# Reading a Binder Surface, One Mutation at a Time

The surface this binder covers has two characters. One side is a strongly acidic patch, crowded with glutamate and aspartate. The other is greasier, with tyrosine, leucine and tryptophan side chains exposed, and beyond it sits a lone arginine. The target is a YopX domain-containing protein from Bacillota, and the binder is a 94-residue minibinder. Everything said here about who binds better comes from predicted structures, not from the bench.

The target: MFRFIINATGKFHSGSLIYYKEEDSFDFVPSRNADISLLVGYIHIGIDSETMTAQQVWGLYPCEGWVEKTLDIPSFIEGELIVEGDIQPGMTYRLDGSEKWTAKFNSQTGWVCIGESEIIKSDTIIKFAENTIAVINDSKLKSLWLKPELE

The starting design: MKEKKIVSLIRLSKNRNRKDRITYSIQPNLFVLTIRKNGVYLPVIIDGDFSKEDKELIKEMIKEIFEVFDSKLEKEEKKEKLEEVLEKYLKKLN

The two are predicted to dock like this:
Amino acid sequence: MFRFIINATGKFHSGSLIYYKEEDSFDFVPSRNADISLLVGYIHIGIDSETMTAQQVWGLYPCEGWVEKTLDIPSFIEGELIVEGDIQPGMTYRLDGSEKWTAKFNSQTGWVCIGESEIIKSDTIIKFAENTIAVINDSKLKSLWLKPELE
Amino acid sequence: MKEKKIVSLIRLSKNRNRKDRITYSIQPNLFVLTIRKNGVYLPVIIDGDFSKEDKELIKEMIKEIFEVFDSKLEKEEKKEKLEEVLEKYLKKLN
């Protein structure tokens, strides 16, 4: 079981989040060292085992099932997303239940929300990488908000 | 309880400049393998409680998957073969 902890540093990992339409996948360039993966469906949240912080997301996520919706991106803080749990370097773990998450897409802004799009007052919203936002409540990941460059 | 779920999608890419990725992880009730190599992208997730026999079948499946990736087959043929391998092992695991 994983817990997500926020450290509001004011900084995030710079780079380019890209969605490759021909293979239905996200990638982050340049990728930072991340030897642990946490799966959200087929998406990997790359985690650096030395710091236990999230570095970037990447992975296969078909866009055919994305539902068009007018989404407002939530207000966010910038910082580190720290992962706690019984986690070993070099391993991949699944976020239980995330395989059932669905995506909502605002084609006007380019933002995709994977998971729960409703934001409540007790949510903490953190940008930990370029165009990459996590919504956390009670140390649990509720959703990822991604704005990829389309290719 | 005995039923295993294989969740996988196979995609082909013309973009050969992408970095290869190979990750895997096995736990008592979860197996994950992700291979992105030579324009073929295969994530495999197997959900269920694994017996010792199941773990041996998963090792066999991994071997067959790598044999397809290492073959000289074209990407489209690799995709077809990988689909056959996954279907075969879904039946054997259940």
């Amino acid at each position: 079981m994983f817990r997500f902890i926020i450290n509001a540093t004011g900084k995030f990992h710079s780079g380019s989040l890209i969605y490759y339409k021909e293979e239905d996948s996200f990638d982050f360039v340049p990728s930072r060292n991340a030897d642990i993966s946490l799966l959200v469906g087929y998406i990997h949240i790359g985690i650096d085992s030395e710091t236990m912080t999230a570095q970037q997301v990447w992975g296969l996520y078909p866009c055919e099932g994305w539902v068009e919706k007018t989404l407002d991106i939530p207000s966010f803080i910038e910082g580190e997303l720290i992962v706690e749990g019984d986690i070993q370097p070099g391993m991949t773990y699944r976020l239980d239940g995330s395989e059932k998450w669905t995506a909502k897409f605002n084609s006007q802004t380019g933002w995709v929300c994977i998971g729960e799009s409703e934001i409540i007052k007790s949510d903490t919203i953190i940008k930990f990488a370029e165009n990459t936002i996590a919504v956390i409540n009670d140390s649990k990941l509720k959703s990822l908000w991604l704005k990829p460059e389309l290719e | 309880m005995k039923e295993k779920k294989i969740v996988s999608l196979i995609r082909l890419s013309k973009n050969r400049n992408r970095k290869d990725r190979i990750t895997y992880s096995i736990q008592p009730n979860l197996f994950v393998l992700t291979i992105r190599k030579n324009g073929v992208y295969l994530p495999v997730i197997i959900d269920g409680d694994f017996s010792k026999e199941d773990k041996e079948l998963i090792k066999e499946m991994i071997k067959e998957i790598f044999e397809v990736f290492d073959s000289k087959l074209e990407k489209e043929e690799k995709k077809e073969k990988l689909e056959e391998v996954l279907e075969k092992y879904l039946k054997k695991l259940n």

On the target, the acidic patch is Glu22, Glu23, Asp24 and Asp27. The greasy side includes Tyr42, Trp58 and Leu60, and the arginine is Arg94. In the starting model, four binder strands and the loop between the first two lie across this surface. Binder Arg11, Arg18, Arg21 and Arg36 face the acids, binder Val7, Leu9, Pro43 and Ile45 cover the greasy side, and binder Asp47 pairs with Arg94.

Each design below is built on the running best, meaning the strongest predicted design so far. A mutation such as R11L turns binder arginine 11 into leucine. Try answering each question before reading on.

## 1. R11L

What is the binding consequence of the R11L mutation? Reduced binding, by prediction, so the starting design remains the running best. Binder residue 11 sits on the first strand, beside the acidic patch. Arg11 forms a salt bridge with target Asp24 and packs against Glu23 and Asp24. Leu11 keeps only the Glu23 contact. Binder Leu9 also loses target Pro62, and binder Tyr41 loses Ser25. A likely reason is that leucine has no charge to offer an aspartate.

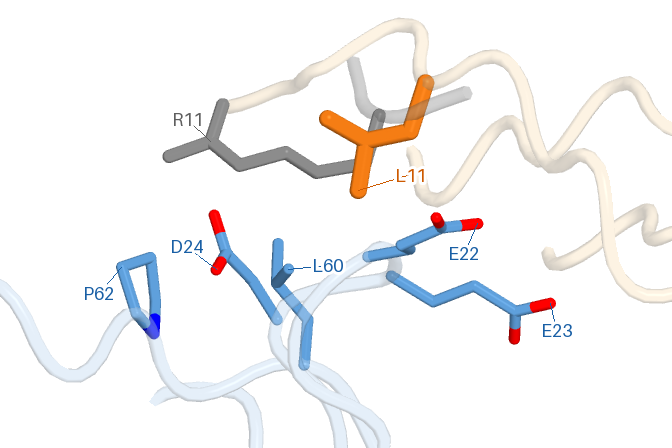
Close-up of R11L, with the old side chain gray, the new one orange, and target residues Glu22, Glu23, Asp24, Leu60 and Pro62 blue. Each close-up shows one of several predicted models, with close polar atoms joined by dashes; the discussion ignores those that don't recur across predictions.

## 2. S8I and Y41I

What is the expected affinity change when S8I and Y41I are made together? A large decrease, and the running best is unchanged. Binder Ser8, on the first strand, has only a glancing contact with target Tyr42. Binder Tyr41, on the fourth strand, does more: it packs on Ser25 and Leu60, and its side chain hydrogen-bonds to the backbone of Leu60. With both isoleucines in place, the model no longer settles on a credible way of docking, so there are no new contacts to compare. Isoleucine cannot replace tyrosine's hydrogen bond, which may contribute, but the pair cannot be untangled.

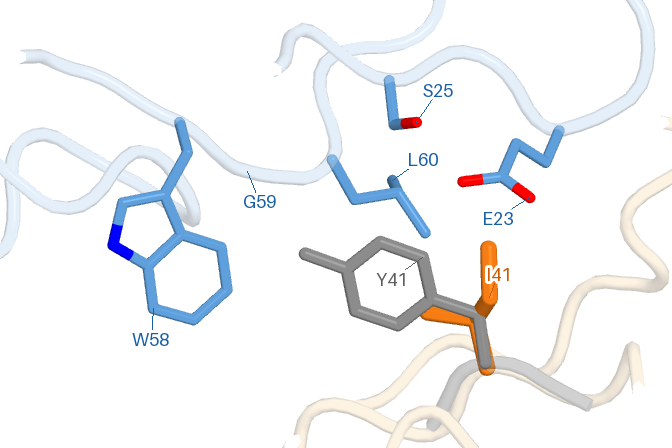
Close-up of Y41I, laid onto the earlier design's pose, with target residues Glu23, Ser25, Trp58, Gly59 and Leu60.

## 3. S8N

Hypothetically, would S8N make this binder worse at binding the target, or better? Neither, according to the prediction, and the running best stays. Ser8 merely grazes target Tyr42, and Asn8 makes no lasting contact at all. Around it, binder Arg36 gains a salt bridge with Glu23 and Tyr41 a hydrogen bond to Ser25, while Leu9 lets go of Pro62. The likely reading is that one small polar residue replaces another at a spot that carries little of the interface.

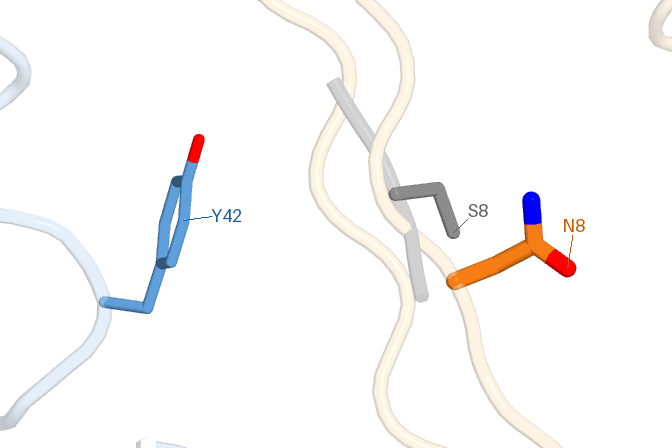
Close-up of S8N, with target residue Tyr42.

## 4. K14R and R18K

Do K14R and R18K together improve, impair or maintain binding? They likely impair it, and the running best holds its place. Both residues sit in the loop after the first strand, over the acids. Arg14 keeps the backbone hydrogen bond to target Glu22 that Lys14 makes, but not the packing there. Arg18 packs on Tyr20 and Asp27 and bridges both Glu23 and Asp27; Lys18 packs on Tyr20 and Glu23 and bridges Glu22 instead. Positive charge is kept at both positions, so charge alone doesn't account for the drop, and the blame can't be assigned to either mutation.

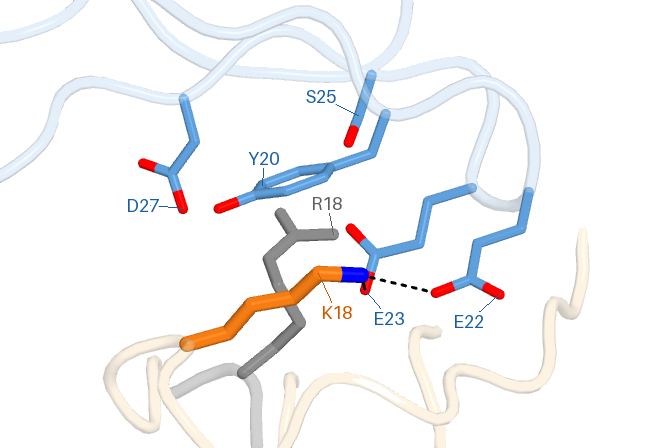
Close-up of R18K, with target residues Tyr20, Glu22, Glu23, Ser25 and Asp27.

## 5. S13N and R21M

Is binding to the target diminished with S13N and R21M? No, it is predicted to be undiminished, though not improved either, and the running best carries on. In the loop, Ser13 hydrogen-bonds to target Glu22 and Glu23, while Asn13 keeps only the Glu23 bond. On the second strand, Arg21 bridges Asp27 and packs on Trp58; Met21 keeps the tryptophan but has no charge for the aspartate. Binder Arg36 swaps its bridge from Asp27 to Glu23, and Tyr41 gains a hydrogen bond to Ser25. Those gains may offset the losses.

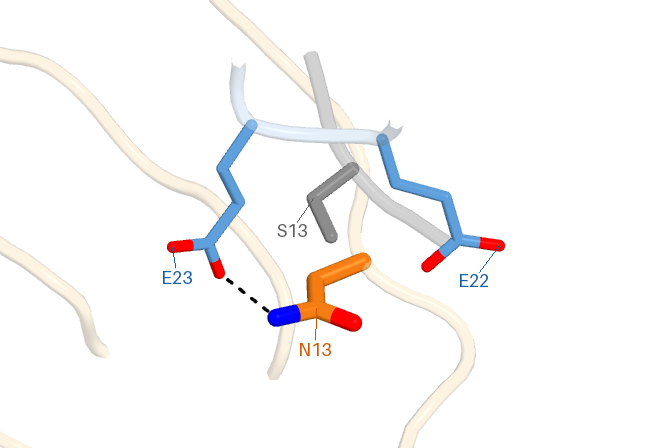
Close-up of S13N, with target residues Glu22 and Glu23.

## 6. L12M

What does L12M do to binding? Binding is predicted to be essentially unaltered, and the running best stays put. Binder residue 12 is on the first strand, where Leu12 lightly touches target Glu22 and Glu23. Met12 does just the same. Swapping one oily side chain for another of similar size, at the margin of the contact, plausibly changes little.

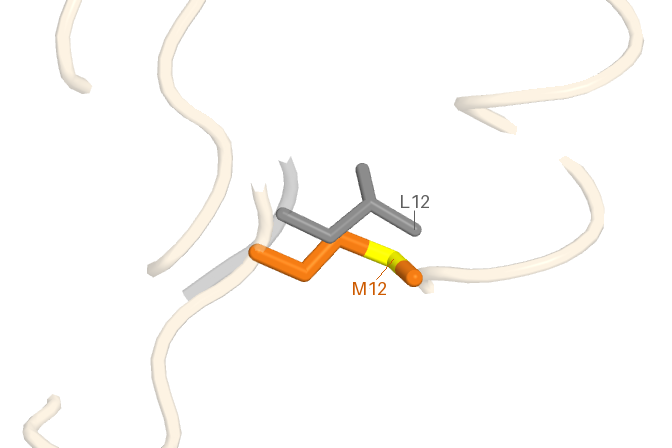
Close-up of L12M, where no target residue is close enough to be drawn.

## 7. R21K and I26L

What affinity change is expected from R21K plus I26L? An increase, and this design becomes the running best. Both residues lie on the second strand. Arg21 bridges target Asp27 and packs on Trp58; Lys21 keeps Trp58 but, in this model, not the bridge. Ile26 and Leu26 alike only brush Met91. Elsewhere, Arg36 gains a bridge to Glu23, while Leu9 loses Pro62 and Ser13 loses its bond to Glu23. This tally doesn't explain the gain, and nothing here separates the two mutations.

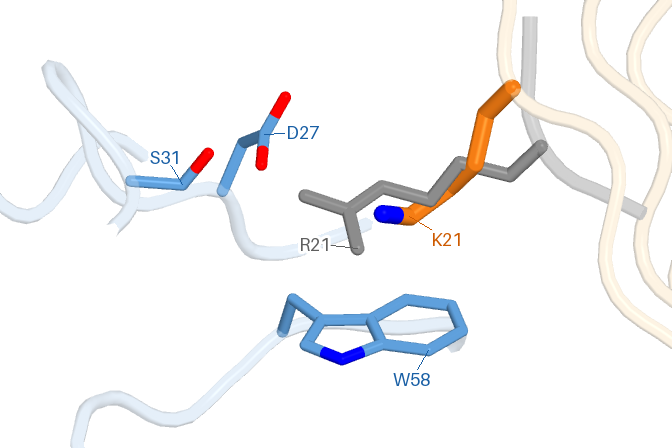
Close-up of R21K, with target residues Asp27, Ser31 and Trp58.

## 8. T34V

Would T34V make this binder worse at binding the target, or better? Neither, the model suggests, so the running best is kept. Binder residue 34 sits on the third strand against target Trp58, and both Thr34 and Val34 pack there. The two side chains are close in size, which probably explains the similar result. Ser13 loses its bond to Glu22 and Arg36 its bridge to Glu23, without a visible penalty.

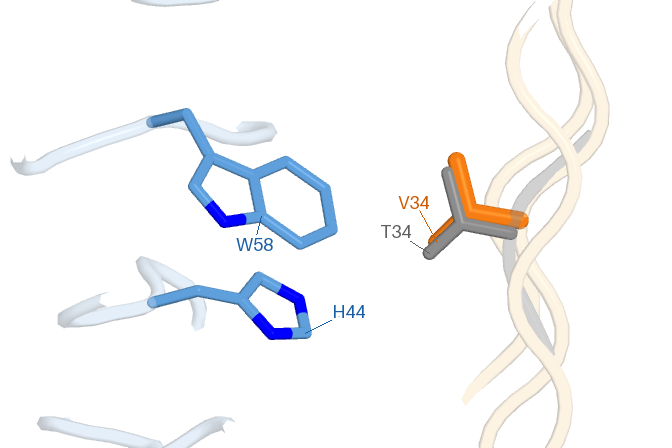
Close-up of T34V, with target residues His44 and Trp58.

## 9. R11K and P43A

Should R11K with P43A improve, impair or maintain binding? It likely impairs it, and severely, so the running best is not replaced. Lys11 still bridges target Asp24 and packs on Glu23, and even adds packing on Asp24. On the fourth strand, Ala43 still packs on Leu60 as Pro43 does. Leu9 gains Tyr42 and Pro62, Ser13 gains a bond to Glu23, and only Arg36's bridge to Glu23 disappears. The contacts don't explain so large a fall, and either mutation could be behind it.

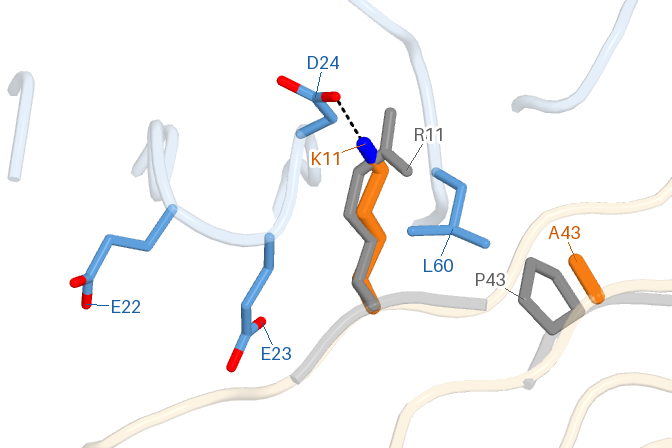
Close-up of R11K and P43A, with target residues Glu22, Glu23, Asp24 and Leu60.

## 10. R18K and T23F

Is binding diminished with R18K and T23F? No; it is predicted to be enhanced, and this design is the new running best. In the loop, Arg18 packs on target Tyr20 and bridges Glu23 and Asp27, whereas Lys18 packs on Tyr20 and Glu23 and bridges Glu22 and Glu23. On the second strand, Thr23 barely meets Trp58, while Phe23 packs on Ser37, His44 and Trp58. Lys21 now bridges Asp27, Val32 reaches His44, and Arg36 packs on Tyr20. In exchange, Ser25 gives up Thr92, and Gln27 gives up Tyr93. The larger aromatic ring at 23 is a plausible source of the gain, though the mutations arrive together.

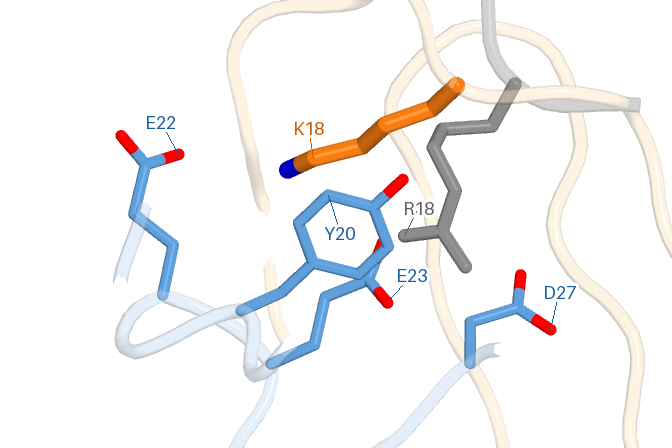
Close-up of R18K, with target residues Tyr20, Glu22, Glu23 and Asp27.

## 11. S13H and Y41R

What is the binding consequence of S13H and Y41R? Greatly reduced binding, by prediction, and the running best stays. Before the change, Ser13 in the loop packs on target Glu22, and Tyr41 on the fourth strand packs on Glu23 and Ser25. Afterwards the model finds no docking it can trust, so the new side chains have no contacts worth reading. Arginine lacks tyrosine's aromatic ring, which may matter at 41, but His13 could equally be involved.

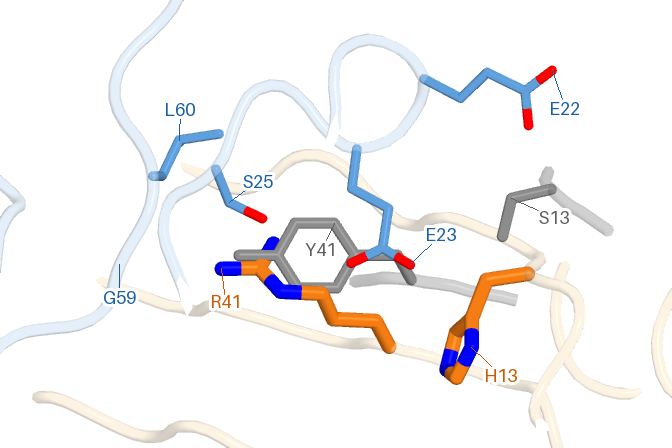
Close-up of Y41R and S13H, with target residues Glu22, Glu23, Ser25, Gly59 and Leu60.

## 12. R11Y

What is the expected affinity change for R11Y? An increase, which makes this the running best. Arg11 packs on target Glu22 and Glu23 and bridges Asp24. Tyr11 packs on Glu23 and Asp24 and replaces the salt bridge with a hydrogen bond to Asp24. Binder Tyr41 also gains a hydrogen bond to Ser25. Tyrosine probably suits this edge because it pairs a broad aromatic surface with a polar group that can still engage the aspartate. This mutation stands alone, so the predicted gain belongs to it.

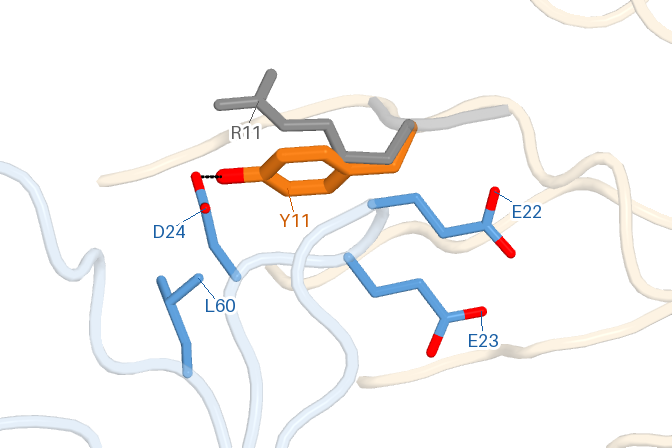
Close-up of R11Y, with target residues Glu22, Glu23, Asp24 and Leu60.

## 13. D47E and G48A

Do D47E and G48A make the binder worse at binding the target, or better? Neither, as far as the model can tell, and the running best is retained. Asp47, at the end of the fourth strand, bridges target Arg94, and Glu47 does the same. Residue 48, in the loop that follows, has no steady contact as glycine or alanine. Ser25 gains a hydrogen bond to the backbone of Thr92. Keeping the negative charge opposite arginine is the likely reason so little changes.

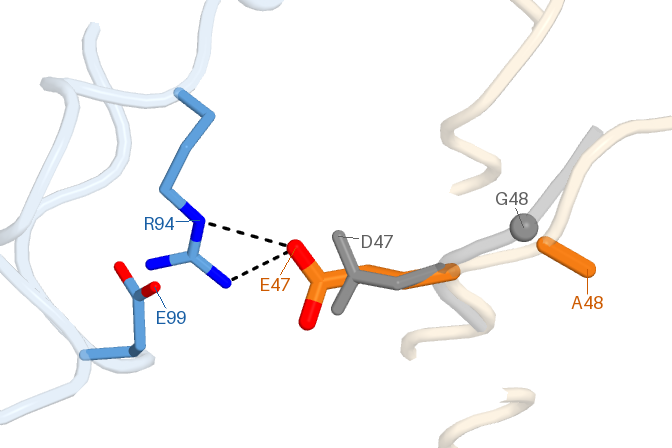
Close-up of D47E and G48A, with target residues Arg94 and Glu99.

## 14. V7Y and F23H

Do V7Y and F23H improve, impair or maintain binding? They likely impair it, by a wide margin, leaving the running best in place. On the first strand, Val7 packs on target Tyr42, while Tyr7 moves to Leu60, and Leu9 loses Leu60. On the second, Phe23 packs on Ser37, His44 and Trp58; His23 keeps only Trp58 and adds a hydrogen bond to Thr92. Histidine is smaller and more polar than phenylalanine, which may cost packing, but the share owed to each mutation is unknown.

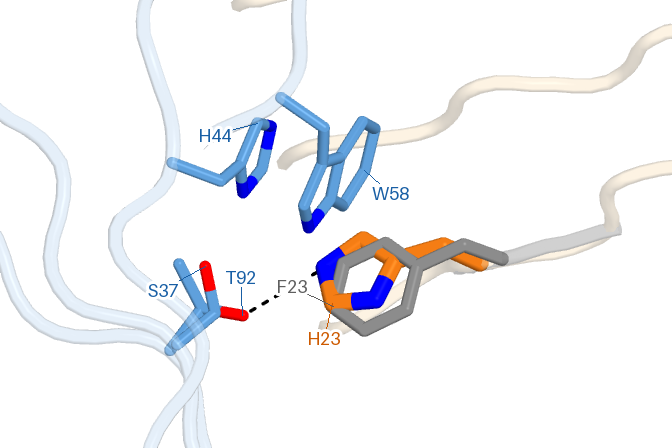
Close-up of F23H, with target residues Ser37, His44, Trp58 and Thr92.

## 15. K21F and I45Q

Is binding diminished by K21F and I45Q? Yes, markedly diminished, by prediction, and the running best survives. Lys21 bridges target Asp27 and packs on Trp58; Phe21 retains the tryptophan only. On the fourth strand, Ile45 and Gln45 both pack on Tyr42. Binder Val32 also loses His44 and Thr92. The missing charge opposite Asp27 is one likely cost, and a polar glutamine on the greasy side may be another.

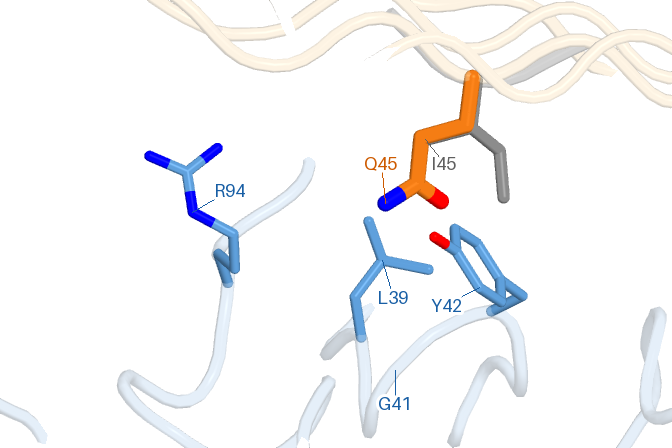
Close-up of I45Q, with target residues Leu39, Gly41, Tyr42 and Arg94.

## 16. K18Y and K21M

What do K18Y and K21M do to binding? They reduce it heavily in the prediction, so the running best stands. Lys18 packs on target Tyr20, Glu22 and Glu23 and bridges Glu22. Tyr18 keeps Tyr20 and Glu23 and hydrogen-bonds to Glu23, but loses the bridge. Met21 keeps Trp58 and drops the bridge to Asp27. Phe23 and Ser25 gain contacts with Thr92, while Val32 loses His44. Removing two positive charges from an acidic surface is a reasonable explanation, though it doesn't say which loss weighs more.

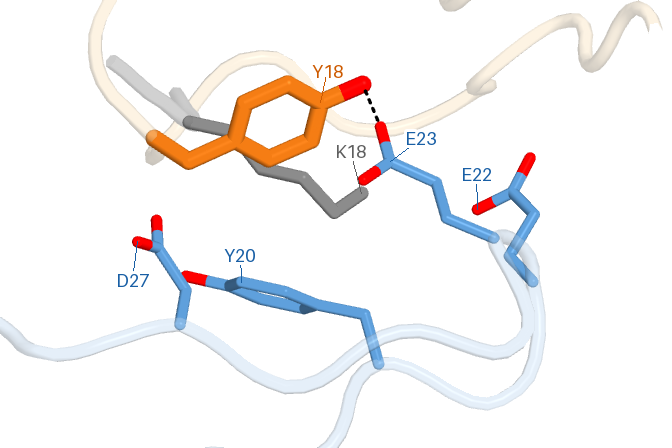
Close-up of K18Y, with target residues Tyr20, Glu22, Glu23 and Asp27.

## 17. Y11R and K21L

What affinity change is expected from Y11R with K21L? A large decrease, and the running best is kept. Tyr11 packs on target Glu23 and Asp24 and hydrogen-bonds to Asp24. Arg11 regains a salt bridge with Asp24 and bonds to the backbone of Glu22, but loses that packing. Leu21 holds Trp58 without bridging Asp27. Binder Asn15 picks up Tyr20 and Glu23, while Lys14 loses its backbone bond to Glu22 and Lys18 loses both Tyr20 and its bridge to Glu22. The lost charge at 21 may contribute, but the two mutations can't be separated.

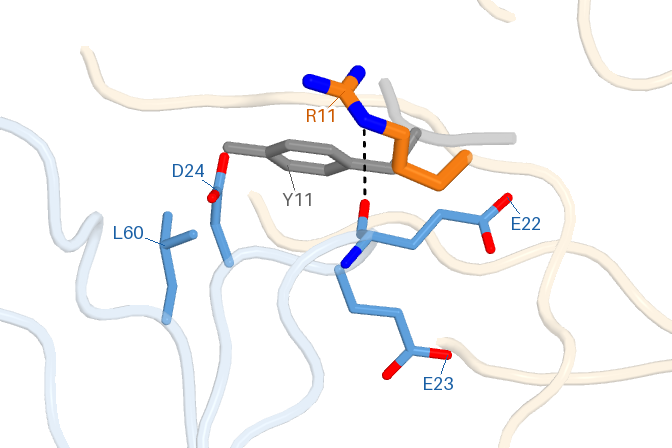
Close-up of Y11R, with target residues Glu22, Glu23, Asp24 and Leu60.

## The design that comes out on top

The overall best is the R11Y design, which also carries R18K, R21K, T23F and I26L. It is predicted to bind far better than the starting design.

The final design: MKEKKIVSLIYLSKNRNKKDKIFYSLQPNLFVLTIRKNGVYLPVIIDGDFSKEDKELIKEMIKEIFEVFDSKLEKEEKKEKLEEVLEKYLKKLN

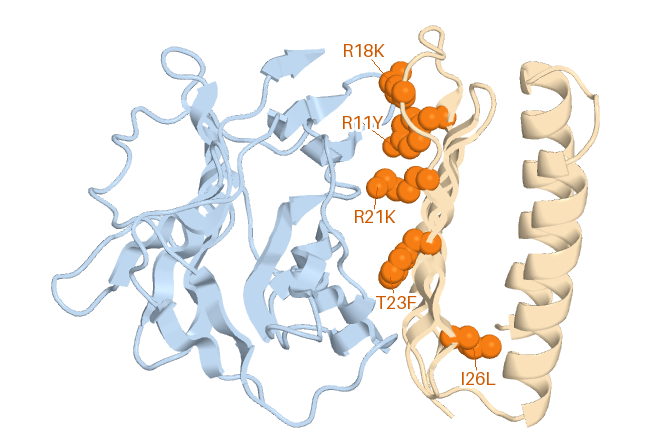
The whole final complex, with the target pale blue, the binder pale orange, and the side chains that differ from the start shown as orange spheres.

## What this target wants from a binder

The predictions favor a binder that answers the acidic patch with well-placed polar and positive groups and covers the rest with hydrophobic and aromatic ones.

At binder position 11, beside target Asp24, tyrosine is favored over arginine, and leucine falls short of arginine. Lysine appears only alongside P43A, so its poor showing there remains ambiguous. At 18, lysine belongs to a winning pair and a losing one, so its value seems to depend on its neighbors; tyrosine appears only in a losing pair.

Position 21 favors lysine, which can reach both Asp27 and Trp58. Uncharged replacements accompany large predicted losses in the later designs, always with a second mutation, yet methionine is tolerated in the starting background. Arg36 also bridges the acids in the final model, though it is never varied.

At 23, facing Ser37, His44 and Trp58, a large aromatic side chain looks best: phenylalanine arrives with a gain, and its replacement by histidine comes with a loss, each time in company. Tyr41 is worth keeping, since both designs that replace it lose a credible pose, though each carries another mutation.

Val7, Leu9, Pro43 and Ile45 supply the hydrophobic cover over Tyr42 and Leu60. Changes at 7, 43 and 45 all sit in designs that fare much worse, so caution is sensible even without proof of fault. Position 47 needs a negative charge for Arg94, and aspartate or glutamate appears to serve. Positions 8, 12 and 34 tolerate the close substitutions S8N, L12M and T34V, so they offer freedom but little predicted gain.

What to avoid, then, is stripping positive charge from the side facing the acids, trading away the aromatic groups at 11, 23 and 41, or judging a design by its contact list alone. Some of the largest predicted changes here leave that list almost intact.